# Side-chain replacements at a nanobody's interface with a bacterial carrier domain

The surface that the nanobody covered on its target, a bacterial carrier domain-containing protein, was largely nonpolar. It brought together the start of the first helix, the end of a central helix, and the last helix with its trailing loop. All structures and binding outcomes described here were computed, and none was measured.

Target sequence: MTQAIKEKVRTFIIENFLFGDTSYDLADTASMIENDIIDSTGVLELVAFIEDQFGIAMADADIVPANLDSLARISAFIAAKAVPVTA

Starting nanobody sequence: ELQLVESGGGLVQAGGSLTVSCAASGFTLSKYNMGWSRQAPGKERELVAYIFIGGFTEYEDTVKGRFTISRDNAKNTLYLQMNSLKPEDTAMYYCARIEPGTITFAYWGQGTQVTVSG

Residues were numbered sequentially along each chain, not by an antibody scheme. In the starting design, the binder's CDR2 loop lay against target Met1, Ala4, Ile5, Lys8 and Phe54, while CDR3 met the stretch from target Lys81 to Ala87. Each step made replacements in the binder and was compared with the reference, meaning the best design up to that point.

## CDR2 at the first helix

Step 1 changed phenylalanine 56 to leucine and glutamate 58 to aspartate. In short, predicted binding was far better. Binder Leu56 kept the ring's contacts with target Ala4, Ile5, Lys8 and Phe54. The shorter Asp58 stayed against target Met1 but lost a hydrogen bond to the backbone of target Ile5, while binder Tyr50 and Phe52 gained contact with Met1. Smaller side chains may have let CDR2 settle more snugly, although neither could be credited alone. Both were carried forward.

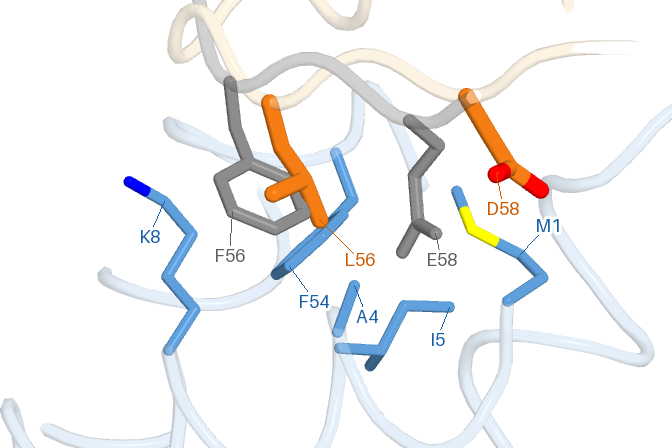
Phenylalanine 56 to leucine and glutamate 58 to aspartate, with old side chains in gray, new ones in orange, and target Met1, Ala4, Ile5, Lys8 and Phe54 in blue. Throughout, dashed lines are the polar contacts of just the one model drawn; the description keeps to bonds found in a majority of the models.

## The binding loops around target Phe54 and Pro84

Step 2 changed phenylalanine 52 to tyrosine, isoleucine 98 to alanine, isoleucine 103 to leucine and phenylalanine 105 to leucine. Together these amounted to a predicted setback. The binder shifted, and its Leu103 reached target Phe54, Ile56 and Ile78. However, binder positions 50, 98, 103 and 105 all lost target Pro84, and Tyr52 traded target Met1 and Ala82 for Ile5. The new packing apparently did not make up for releasing the target's trailing loop.

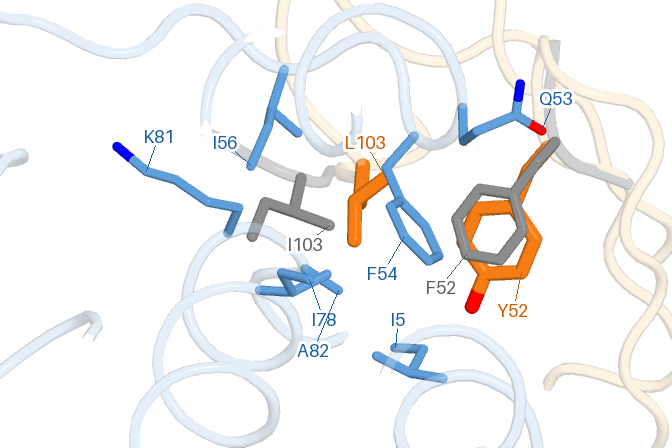
Isoleucine 103 to leucine and phenylalanine 52 to tyrosine near target Ile5, Phe54, Ile56 and Ile78, with the old binder laid onto the new pose.

Step 3 changed asparagine 33 to tryptophan and leucine 56 to tyrosine. For this variant, the predicted strength of binding shrank sharply. In the reference, binder Asn33 hydrogen-bonded to the backbone of target Phe54, and Leu56 fitted between that residue and the first helix. The variant could not be placed reliably, so crowding by the larger rings was only a possible explanation.

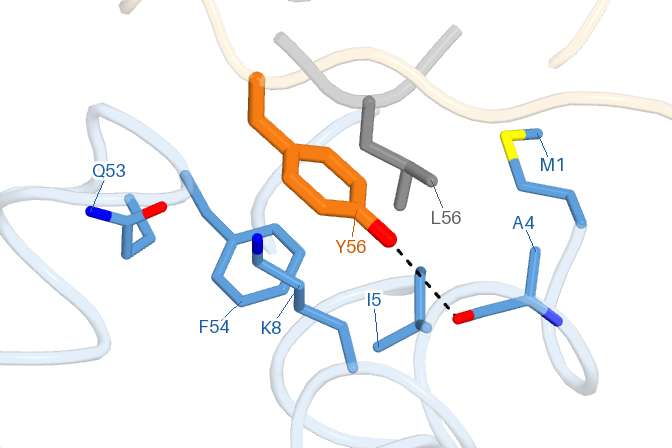
Leucine 56 to tyrosine beside target Ala4, Ile5, Lys8 and Phe54.

Step 4 changed phenylalanine 52 to isoleucine and isoleucine 103 to tryptophan. Put briefly, the prediction was far worse. Binder Phe52 had rested on target Met1, Phe54 and Ala82, and Ile103 on target Lys81, Ala82 and Pro84. No dependable arrangement emerged for the variant. Since both new residues were hydrophobic, the result suggested that shape mattered as well as nonpolar character.

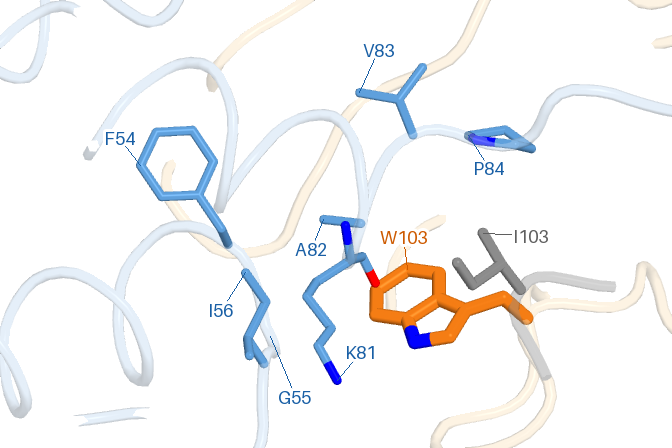
Isoleucine 103 to tryptophan near target Lys81, Ala82 and Pro84, with the variant laid onto the earlier design's pose.

Step 5 changed asparagine 33 to arginine and tyrosine 50 to glutamate. The pair was a large computed setback, and the binding geometry became uncertain. The replacements removed the amide that had bonded to the backbone of target Phe54 and the ring that had covered target Met1, Val83 and Pro84. Charged groups are costly to strip of water, and this nonpolar patch probably offered little in return.

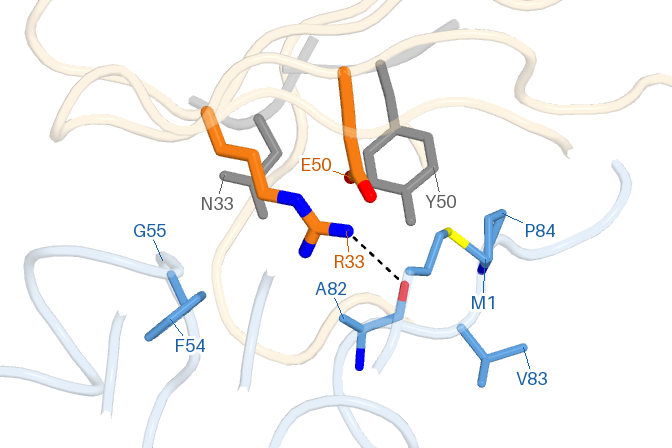
Asparagine 33 to arginine and tyrosine 50 to glutamate, with target Met1, Phe54, Val83 and Pro84.

Step 6 changed phenylalanine 52 to glycine and isoleucine 103 to valine. The expected strength of binding fell steeply, and the modelled complex was too uncertain to assign contacts. Glycine left no side chain to meet target Phe54, and valine offered less surface to target Lys81, Ala82 and Pro84, so lost packing was a plausible cause.

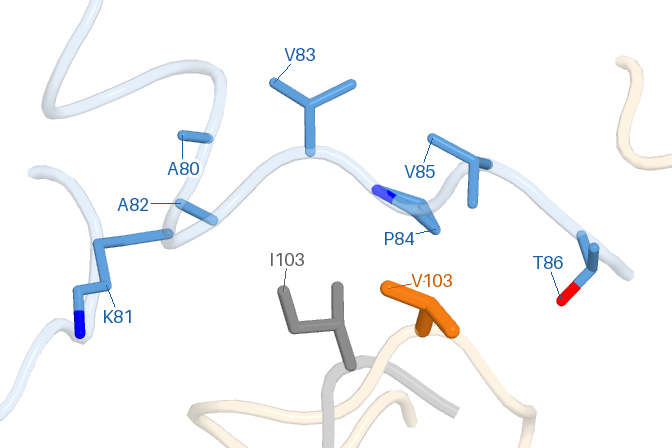
Isoleucine 103 to valine near target Lys81, Ala82 and Pro84, with the variant laid onto the earlier design's pose.

Step 7 changed asparagine 33 to arginine, phenylalanine 52 to aspartate, leucine 56 to phenylalanine and isoleucine 98 to asparagine. In sum, predicted binding was far worse, with no trustworthy placement of the binder. Charges now occupied positions that had faced target Phe54, and a polar amide replaced a hydrocarbon that had touched target Pro84. A mismatch in polarity seemed likely, but the individual effects could not be separated.

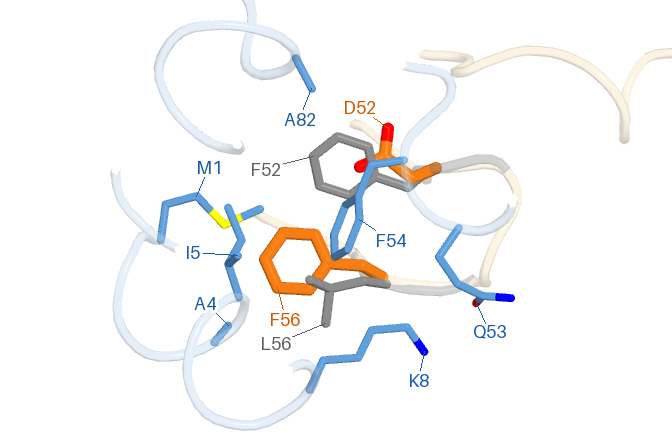
Phenylalanine 52 to aspartate and leucine 56 to phenylalanine near target Ile5, Lys8 and Phe54, with the variant laid onto the earlier design's pose.

## CDR3 and its partners along the last helix and trailing loop

Step 8 changed leucine 29 to isoleucine, isoleucine 103 to leucine, threonine 104 to arginine and phenylalanine 105 to leucine. The overall result was a predicted improvement. Binder Leu103 retained target Lys81, Ala82 and Pro84, Leu105 retained target Pro84 and Ala87, and positions 29 and 104 made no lasting contact before or after. Elsewhere, binder Phe52 exchanged target Met1 for Ile5 and Val83, and binder Tyr50 lost target Pro84. These modest differences did not clearly explain the gain. All four replacements entered the reference.

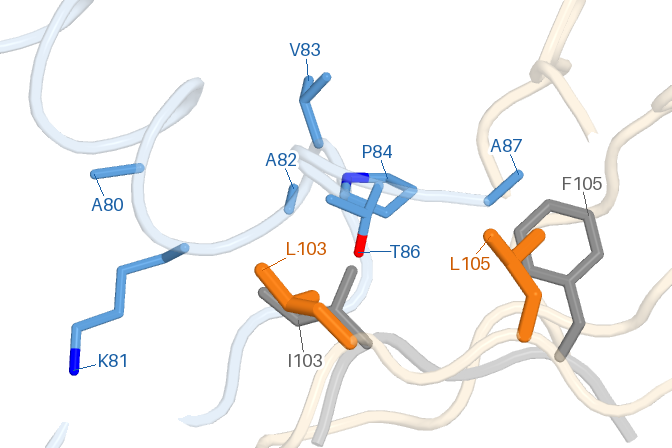
Isoleucine 103 to leucine and phenylalanine 105 to leucine, with target Lys81, Ala82, Pro84 and Ala87.

Step 9 changed isoleucine 29 to leucine, phenylalanine 52 to tyrosine, aspartate 58 to glutamate and isoleucine 98 to alanine. For this variant, the modelled strength of binding declined. The binder moved, bringing its Leu103 to target Ile56 and Ile78 and its Gly101 into a backbone hydrogen bond with target Ala57. The longer Glu58 also reached target Ala4. Against this, Tyr52 lost target Ala82 and Val83, Ala98 lost target Pro84, and binder Leu56 lost target Ile5. These losses may have outweighed the gains.

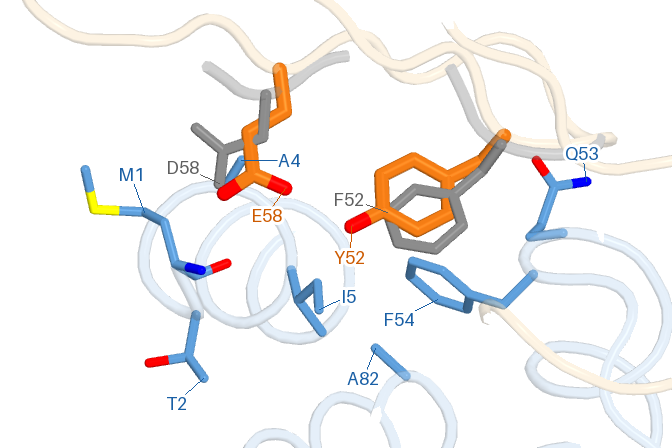
Phenylalanine 52 to tyrosine and aspartate 58 to glutamate, with target Met1, Ala4, Ile5 and Phe54.

Step 10 changed phenylalanine 52 to tyrosine, isoleucine 98 to alanine, leucine 103 to proline and arginine 104 to glycine. The computed verdict was much worse. Neither Ala98 nor Pro103 held a steady contact, and Gly104 only grazed target Pro84 and Val85. CDR3 thus gave up much of its hold on target Lys81, Ala82 and Pro84. A rigid proline next to a flexible glycine may also have altered the loop's preferred shape.

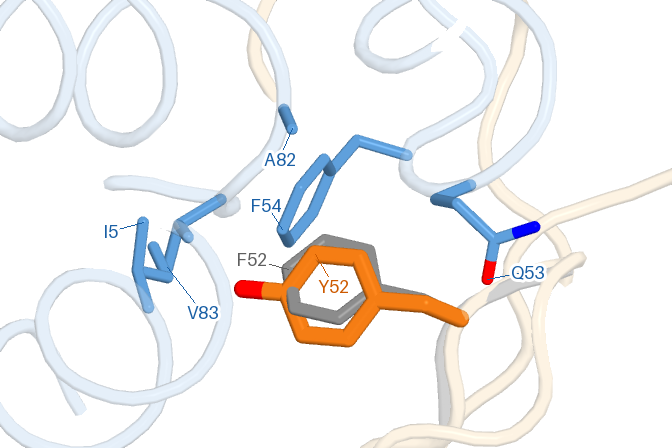
Phenylalanine 52 to tyrosine among target Ile5, Phe54, Ala82 and Val83.

Step 11 changed isoleucine 98 to tryptophan and leucine 103 to valine. This combination was a predicted setback. Binder Trp98 still touched target Pro84, while Val103 exchanged target Lys81 for Val83 and binder Leu105 lost Pro84. New hydrogen bonds ran from binder Tyr50 and Gly101 to the backbone of target Ala82 and Gly55, respectively. With gains alongside losses, the contacts gave no clear reason for the outcome.

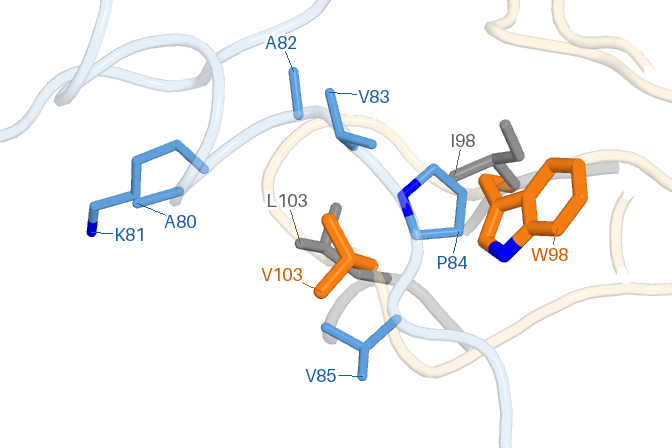
Leucine 103 to valine and isoleucine 98 to tryptophan, with target Lys81, Ala82, Val83 and Pro84.

## The leucines of CDR2 and CDR3

Step 12 changed leucine 56 to isoleucine and leucine 103 to histidine. The predicted strength of binding dropped greatly. Binder Ile56, which branches closer to the backbone than leucine, kept target Lys8 and Phe54 but lost Ala4 and Ile5. Binder His103 hydrogen-bonded to the backbone of target Ala80 but no longer touched Ala82. Poorer nonpolar fit at either site could have been responsible.

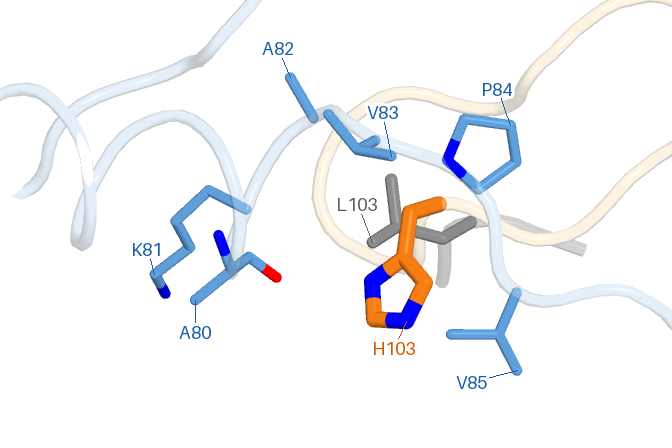
Leucine 103 to histidine beside target Ala80, Lys81, Ala82 and Pro84.

Step 13 changed leucine 56 to alanine and leucine 103 to glutamine. In a word, the prediction was worse. Binder Ala56 lost the target's first helix and merely brushed target Phe54. Binder Gln103 kept leucine's packing partners and added hydrogen bonds to the backbone of target Lys81 and Val85. Such bonds largely replace bonds to water, and they apparently did not offset the loss of hydrophobic bulk.

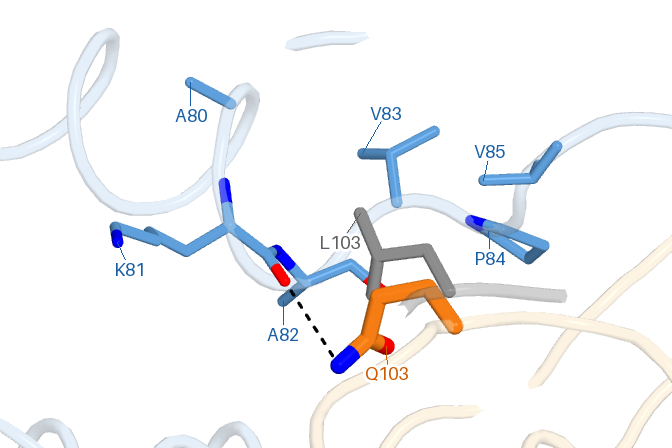
Leucine 103 to glutamine beside target Lys81, Ala82, Pro84 and Val85.

## The CDR2 rim

Step 14 changed threonine 57 to isoleucine and tyrosine 59 to phenylalanine. The outcome was a large predicted setback, and no reliable complex was obtained. Binder Thr57 and Tyr59 had only skimmed target Ala4 and Met1, respectively, so direct contacts did not account for it. Each replacement removed a hydroxyl group that might have supported the binder's own local structure.

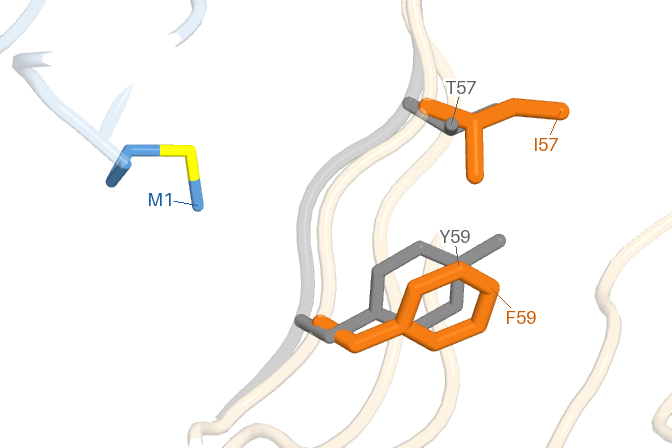
Threonine 57 to isoleucine and tyrosine 59 to phenylalanine, with target Met1.

## The base of CDR3 and nearby positions

Step 15 changed phenylalanine 52 to tyrosine and isoleucine 98 to alanine. For this variant, the expected strength of binding shrank. The binder shifted as in step 9, gaining target Ile56, Ala57 and Ile78, while Tyr52 lost target Ala82 and Val83 and Ala98 lost target Pro84. This pair was therefore enough to produce the shift and a decline without the changes at binder positions 29 and 58. The tyrosine hydroxyl may have been poorly suited to its nonpolar surroundings.

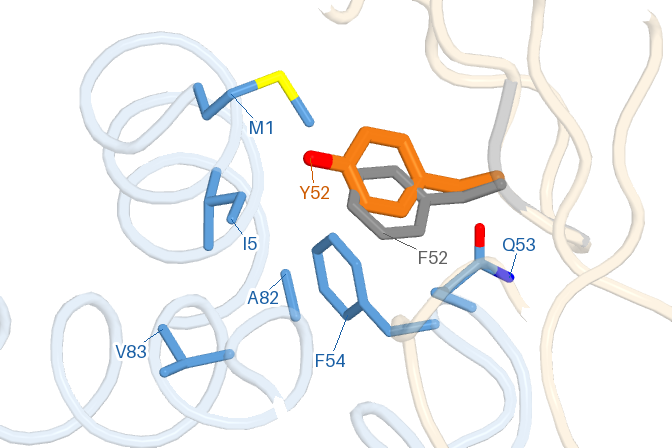
Phenylalanine 52 to tyrosine, with target Met1, Ile5, Phe54, Ala82 and Val83.

Step 16 changed isoleucine 98 to alanine and arginine 104 to tryptophan. In a word, predicted binding was better. Ala98 again lost target Pro84, and the binder shifted, with its Gly101 forming a backbone hydrogen bond to target Ala57. Whereas Arg104 had made no lasting contact, Trp104 lay across target Ala82, Val83 and Pro84 and formed a backbone hydrogen bond with target Lys81. Its broad ring plausibly covered the stretch that earlier shifted variants had partly released. Alanine at position 98 was thus tolerated in this setting, although neither replacement was tested alone. Both were kept.

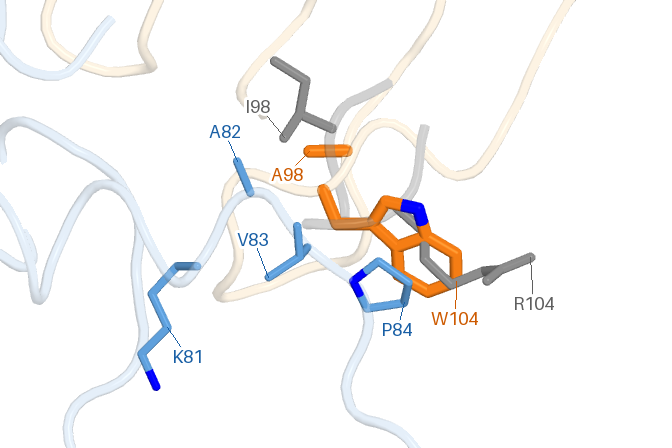
Arginine 104 to tryptophan and isoleucine 98 to alanine near target Lys81, Ala82, Val83 and Pro84, with the old binder laid onto the new pose.

## The whole interface

The design from step 16 was the best overall. It was predicted to bind far better than the start, and its interface was modelled with confidence. It differed from the start in carrying Ile29, Leu56, Asp58, Ala98, Leu103, Trp104 and Leu105.

Final nanobody sequence: ELQLVESGGGLVQAGGSLTVSCAASGFTISKYNMGWSRQAPGKERELVAYIFIGGLTDYEDTVKGRFTISRDNAKNTLYLQMNSLKPEDTAMYYCARAEPGTLWLAYWGQGTQVTVSG

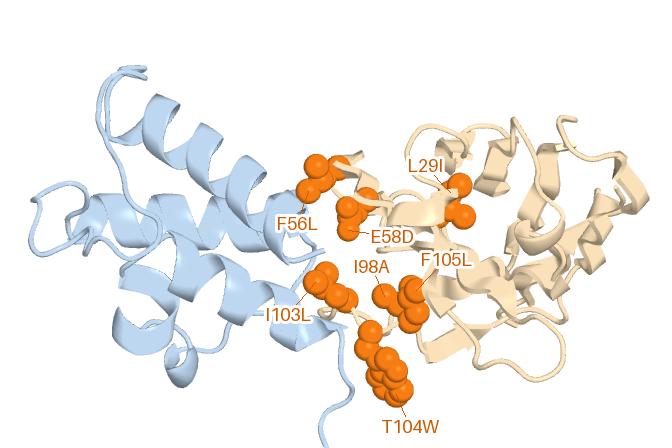
The whole final complex, with the target in pale blue, the binder in pale orange and side chains that differ from the start as orange spheres.

The predictions favored closely fitted hydrophobic side chains bordered by hydrogen bonds to the target's backbone. In CDR2, this meant phenylalanine at 52 against target Met1, Ile5 and Phe54, leucine at 56 against the first helix, and Tyr50 and a short Asp58 at target Met1. In CDR3, it meant leucine at 103 reaching target Ile56 and Ile78, and tryptophan at 104 over target Ala82 to Pro84, accompanied by a small alanine at 98. Binder Ile53 covered the end of the central helix, where binder Asn33, Gly54 and Gly101 bonded to the backbone of target Phe54, Gln53 and Ala57, respectively.

The predictions disfavored combinations that put charge at binder positions 33, 50 or 52, replaced Phe52 or Leu56, or removed the hydroxyls at 57 and 59. The same held for those placing a polar, shorter or much bulkier residue at 103, or uncovering target Pro84 with nothing to take over the contact. Because replacements always came in groups, these preferences applied more firmly to the combinations than to any single side chain.